# A Minibinder Against a Rieske Domain-Containing Protein

A tryptophan, set in a loop beside a proline, was the most distinctive residue of this site on a Rieske domain-containing protein from Prevotellaceae. Every structure and outcome described here came from a model's prediction, not an experiment.

Target sequence: MAVLLMATACSTDPEFSAWPCRFVYDNGLHLDQTLATATNSMSRGIFCHITESVRQGAKYLVFTNSDGLSSTQRETAAESESHYQLGLSNGIIVGYQTFNTTPNGGFIAYDAQCPNCVRNGNSLGSSKYIIQMDHKGMATCPTCKRQYMLNNRGIVVNGGKDDHKLEQYALVNCTGPTGVVSVFSRQ

Starting binder, 67 residues: GESPYEMARRLLRELGYEVEDPKKFEKAFRNFLKFLERRRKQKQLKKISQFDLEMWIEAFLRRYFNQ

Computed backbone of the complex, before any changes:
Amino acid sequence: MAVLLMATACSTDPEFSAWPCRFVYDNGLHLDQTLATATNSMSRGIFCHITESVRQGAKYLVFTNSDGLSSTQRETAAESESHYQLGLSNGIIVGYQTFNTTPNGGFIAYDAQCPNCVRNGNSLGSSKYIIQMDHKGMATCPTCKRQYMLNNRGIVVNGGKDDHKLEQYALVNCTGPTGVVSVFSRQ
Amino acid sequence: GESPYEMARRLLRELGYEVEDPKKFEKAFRNFLKFLERRRKQKQLKKISQFDLEMWIEAFLRRYFNQ
């Protein structure tokens, strides 16, 4: 299971984030339309930001996609016991890139925080660093104003040699809008 | 169990990293531990498991030495 998914992961590969990520979600159980739109390989270029919130002891997943939809799903008991890790601190962004330029048919998962603000700032996590998606596959950091191409492995627009692209997670799988989406950092 | 400092020392050895500036490293690691405590509180967790703590510390070390 995990061994095959780790076949492409290298512990020293700088392209993939080391931040913990552990997420497995069967949308066949929930039929959440916000997530479904981003996990449909026939509707590429739509991305979904996934976060987790806790209210009065219950855990919820919050989905917001680049097509303007948002939704909240209470976790089942089994989902809550898996203890999701959604990247550094502000969630992850998943979706199919417009071209099949990466494994898994172009499906990709990014950390939702601006990598350059995290590296240059005094905080590893801040709501100020959450990249803001638009309808055209771009995501902009509200703090440093850098723009990232969600459809091109998170590369920064007009970036210099010291600018970092979006952090991405190595072990991704998606079986469709009513299937299973999984995102893991390397082991 | 291992303290975060003991865990970091063990992981430094296992990953083959050498600390060239101990004061700079300790300051960065202390700030990282403050971040983890804030995250624990925001997530309403009673504690961070030893397994998860190790994952977080390894990620910190890889980031610190590959910047």

At the start, the binder's third helix lay against the target's Trp19 and Pro20, while its second helix met the target loops bearing Leu88 and Leu124. Each step introduced mutations into the running best.

## 1. Asn31 to Arg, Met55 to Leu, Arg63 to Trp

With these mutations, predicted binding improved greatly. In helix 2, Asn31 had lacked a steady partner, whereas Arg31 hydrogen-bonded to the target backbone at Val118, Gly121, Asn122 and Ser123. In helix 3, Leu55 kept methionine's contact with target Pro20. Trp63 removed a positive charge near target Arg119 and extended the packing from target Trp19 to Val118 and Leu124. Any of the three might have helped, and all were carried forward.

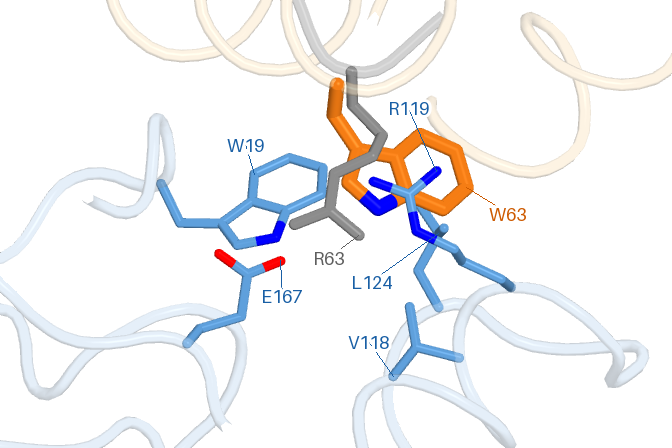
Arg63 to Trp, old side chain gray and new orange, with target Trp19, Val118, Arg119 and Leu124 in blue. The close-ups each come from a single predicted structure, whose polar contacts are dashed; the description keeps to bonds found in a majority of the models.

## 2. Arg31 to Lys, Ala59 to Tyr

Carrying this pair, the binder was predicted to bind like the running best, which stayed. Of arginine's backbone bonds, Lys31 kept only that to target Gly121. Tyr59, in helix 3, preserved alanine's packing and hydrogen-bonded to target Ser185, perhaps compensating.

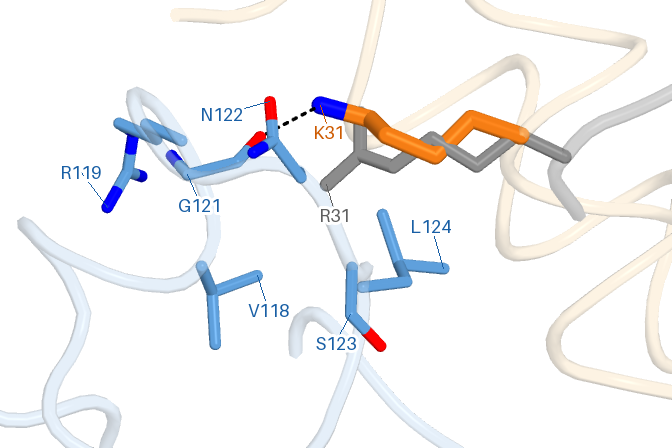
Arg31 to Lys beside target Gly121, Asn122 and Ser123.

## 3. Phe35 to Gln, Leu55 to Val

This pair was a heavy loser for predicted binding and was dropped. Phe35, in helix 2, had rested on target Leu88, Leu124 and Gly125; glutamine only grazed target Ser123 and Leu124, and the binder shifted. Val55 still reached target Pro20. A polar amide plausibly suited the leucine surface poorly.

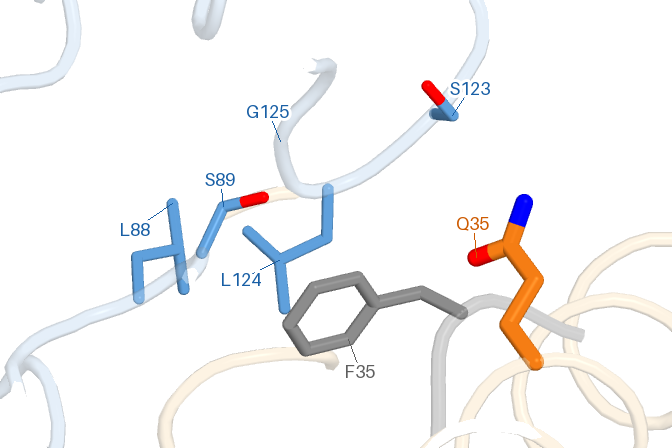
Phe35 to Gln beside target Leu88, Leu124 and Gly125.

## 4. Arg31 to Glu, Phe35 to Met

This variant was expected to bind about as well as the running best and did not replace it. Glu31 gave up arginine's backbone bonds, suggesting they were dispensable here. Met35 retained only target Leu124, which binder Phe60 now also met.

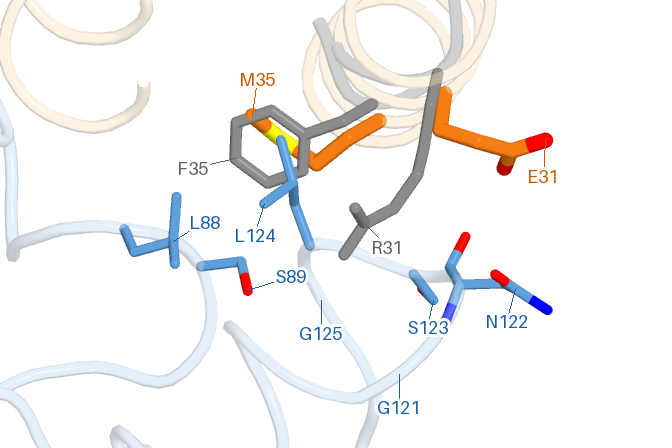
Phe35 to Met and Arg31 to Glu near target Leu88, Asn122 and Leu124.

## 5. Arg39 to Gln, Trp56 to Leu

Against this pair, the running best held a large predicted advantage. Trp56, in helix 3, had spanned target Trp19, Pro20, Gln85 and Leu88; the smaller leucine reached only Pro20. Position 39 exchanged a hydrogen bond to target Gln85 for one to the Leu88 backbone, and binder Lys43 lost its polar contacts. Reduced packing probably contributed.

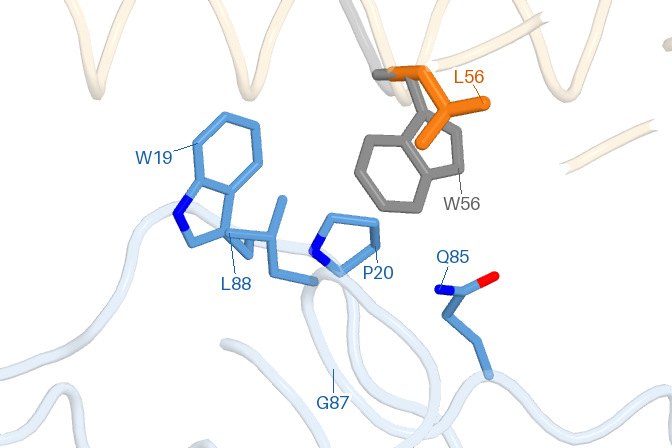
Trp56 to Leu beside target Trp19, Pro20, Gln85 and Leu88.

## 6. Phe32 to Leu, Leu55 to Glu, Ala59 to Val

Relative to the running best, these mutations weakened the modelled interaction and were discarded. Leu32 still met target Leu124, Val59 kept alanine's partners, and Glu55 added a salt bridge to target Arg22. Binder Lys43 lost its bond to the target's Tyr84 backbone, but the contacts offered no clear explanation.

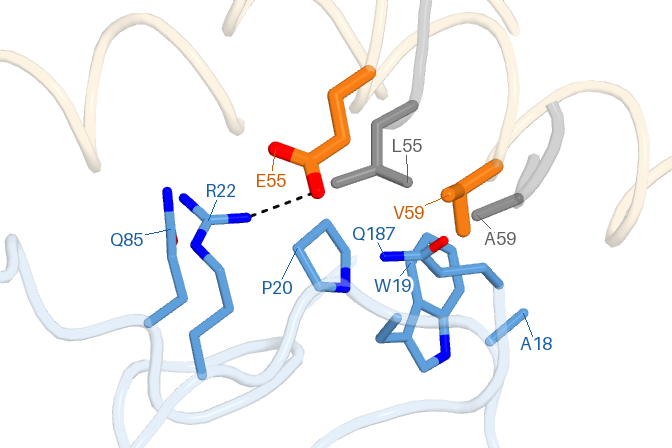
Ala59 to Val and Leu55 to Glu near target Trp19, Pro20 and Arg22.

## 7. Arg31 to Asn, Lys43 to Glu

With these mutations, predicted binding was compromised, and neither was kept. Lys43, in helix 2, had formed a salt bridge with target Glu52 and a hydrogen bond to the Tyr84 backbone. Glutamate made neither, as its reversed charge would suggest. The shorter Asn31 bonded only to the backbone of target Asn122.

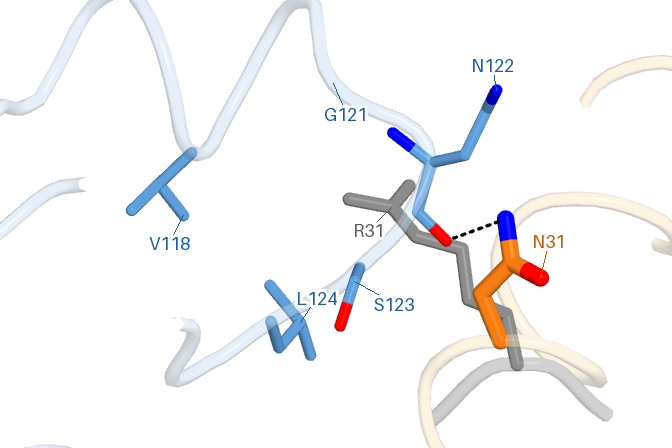
Arg31 to Asn beside target Gly121, Asn122 and Ser123.

## 8. Gln44 to Met, Ala59 to Val, Asn66 to Gly

Carrying these mutations, the binder was predicted to bind worse than the running best. Its loop residue Met44 reached beyond target Val54 to Gly57 and Lys59, while Val59 lost target Ala18 and Gly66 lost a faint touch on target Arg119. The binder shifted, parting its Phe35 from target Leu88 and its Trp56 from target Trp19, which may have outweighed the gains.

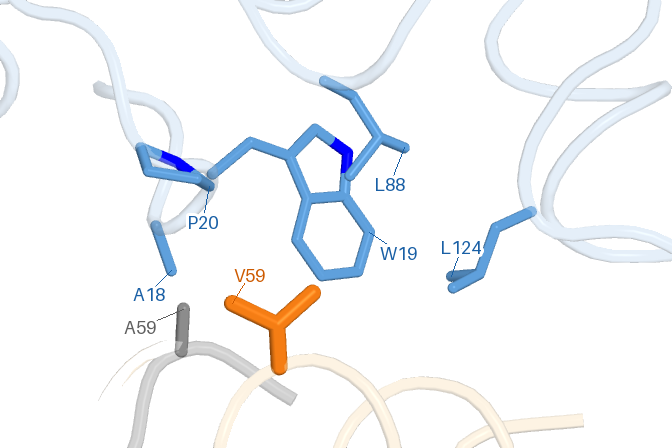
Ala59 to Val beside target Ala18, Trp19 and Pro20.

## 9. Phe35 to Arg, Lys43 to Leu

In predicted binding, this pair lost by a wide margin. Arg35 kept only target Leu124, Leu43 could not form lysine's salt bridge with target Glu52, and the binder moved. Charge had been added at a nonpolar patch and removed at a polar one; either could have been costly.

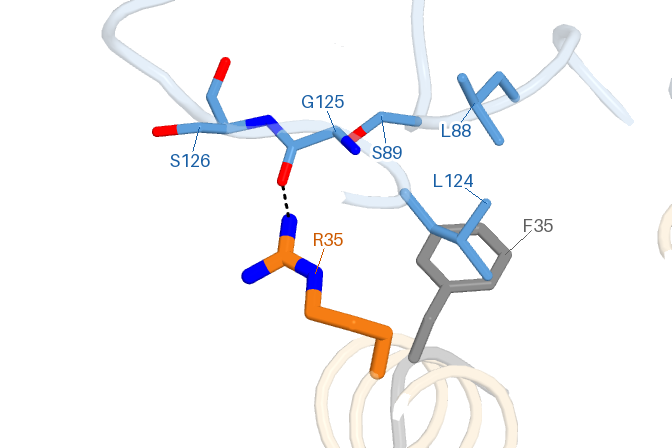
Phe35 to Arg beside target Leu88, Leu124 and Gly125.

## 10. Phe35 to Val, Ala59 to Leu

This variant was expected to bind far less tightly than the running best. It could not be placed reliably, so its contacts were unknown. Valine may have been too short for the target leucines, and leucine may have fitted poorly where alanine had met target Ala18, Trp19 and Pro20.

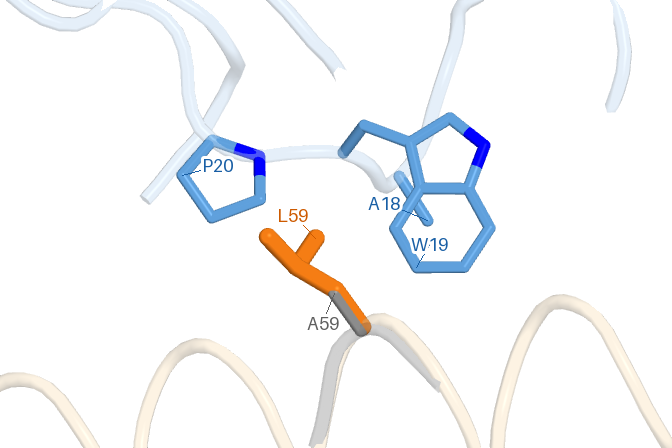
Ala59 to Leu, laid onto the earlier design's pose, beside target Ala18, Trp19 and Pro20.

## 11. Arg31 to Thr, Ala59 to Gln

The computed comparison strongly favored the running best. No dependable arrangement emerged for the variant. Because position 31 had tolerated losing its backbone bonds in step 4, suspicion fell on Gln59, though it was not tested alone.

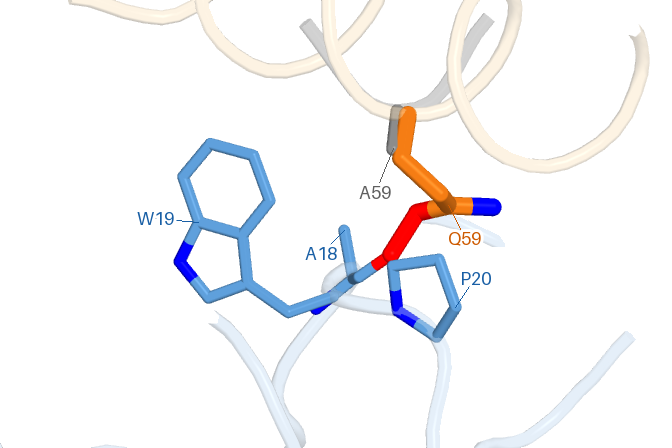
Ala59 to Gln with target Ala18, Trp19 and Pro20.

## 12. Phe35 to Met, Leu55 to Phe, Gln67 to Met

These mutations left the modelled interaction about as strong, and the running best stood. Met35 again held only target Leu124, while Phe55 reached target Gln187 as well as Pro20. At the binder's tail, Met67 merely brushed target Arg119, where glutamine had packed.

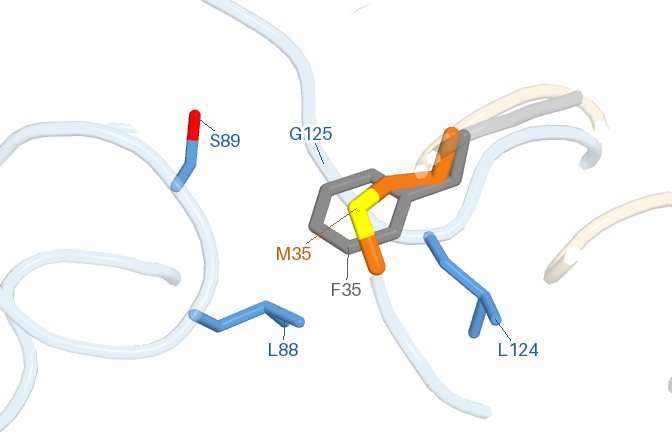
Phe35 to Met beside target Leu88, Leu124 and Gly125.

## 13. Ala59 to Ile, Phe60 to Tyr

With this pair, predicted binding was severely compromised. Both original residues had leaned on target Trp19. A branched side chain or an added hydroxyl might have disturbed that fit, but there was no trustworthy complex to show it.

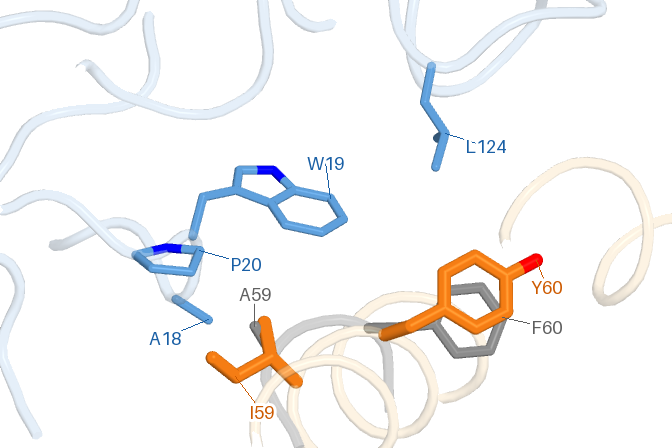
Ala59 to Ile and Phe60 to Tyr with target Trp19, Pro20 and Leu124.

## 14. Arg39 to His, Ala59 to Leu, Gln67 to Thr

Carrying these mutations, the binder was predicted to bind far worse than the running best. The replaced residues had engaged target Gln85, the Trp19 loop and Arg119, respectively. As in step 10, which shared Leu59, the new placement was uncertain.

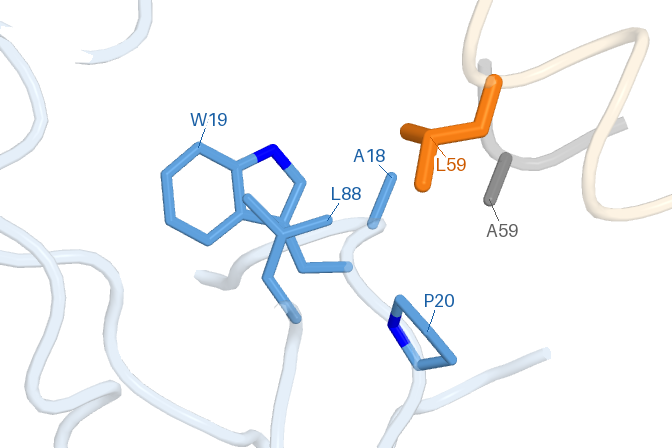
Ala59 to Leu with target Ala18, Trp19, Pro20 and Leu88.

## 15. Gln42 to Ser, Phe51 to Met, Ala59 to Gln

This set was a heavy loser for predicted binding, and its position on the target was unresolved. Gln42 had only skimmed the target and Phe51 had no steady contact, so Gln59 again seemed the likeliest cause.

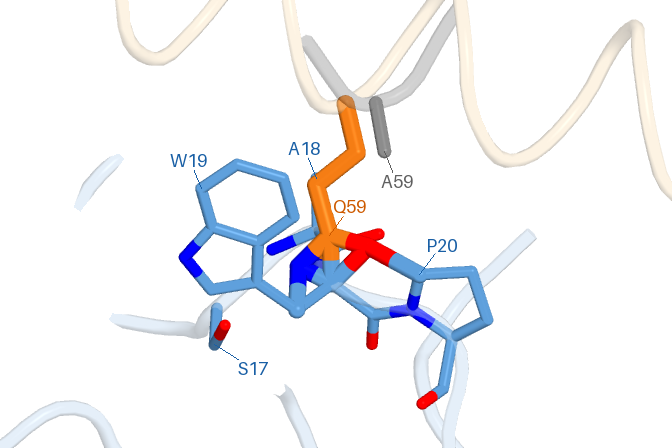
Ala59 to Gln with target Ser17, Ala18, Trp19 and Pro20.

## 16. Gln42 to Arg, Gln44 to Gly

This variant was expected to bind more tightly than the running best and replaced it. Position 42 traded faint contacts with target Val54 and Asn90 for one with Ser89, and Gly44 gave up packing on target Val54. These contacts did not explain the gain; glycine may have eased the turn after helix 2.

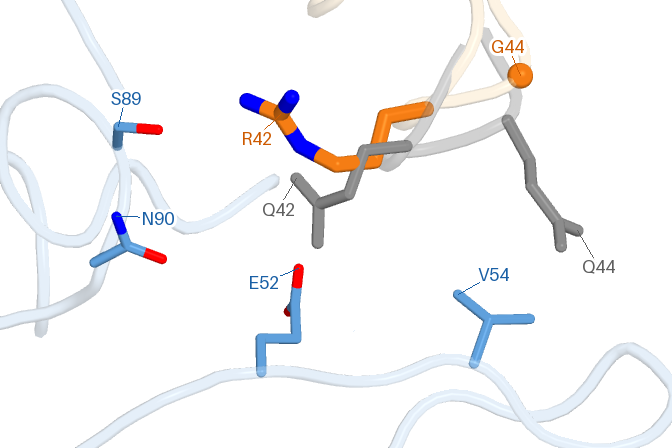
Gln44 to Gly and Gln42 to Arg near target Glu52, Val54, Ser89 and Asn90.

## The final design and what the target wanted

The overall best combined steps 1 and 16. It was predicted to bind far better than the starting design, through a confidently modelled interface.

Final sequence: GESPYEMARRLLRELGYEVEDPKKFEKAFRRFLKFLERRRKRKGLKKISQFDLELWIEAFLRWYFNQ

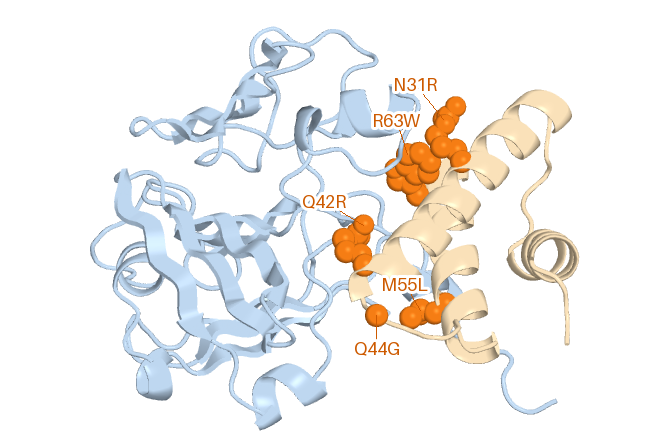
The final complex, target pale blue and binder pale orange, with side chains that differ from the start as orange spheres.

The predictions favored a largely aromatic binder face: Phe32, Trp56, Phe60 and Trp63 around target Trp19, with Phe35 on target Leu88 and Leu124. Binder position 35 appeared to need a sizeable nonpolar side chain, since methionine was tolerated while variants with glutamine, arginine or valine fared far worse. Leucine or phenylalanine served at binder position 55, over target Pro20.

Alanine was the safest choice at binder position 59. Every variant with valine, leucine, isoleucine or glutamine there lost ground, always alongside other mutations. Tyrosine was tolerated, so size alone was not the explanation.

Among polar contacts, the predictions favored keeping binder Lys43 opposite target Glu52 and binder Arg39 beside target Gln85, while binder Arg31 was more replaceable than its hydrogen bonds implied. They also favored Arg42 with Gly44 at the end of helix 2. The combinations to avoid were those that shrank the binder's Trp56, made its position 35 polar or removed the positive charge of its Lys43.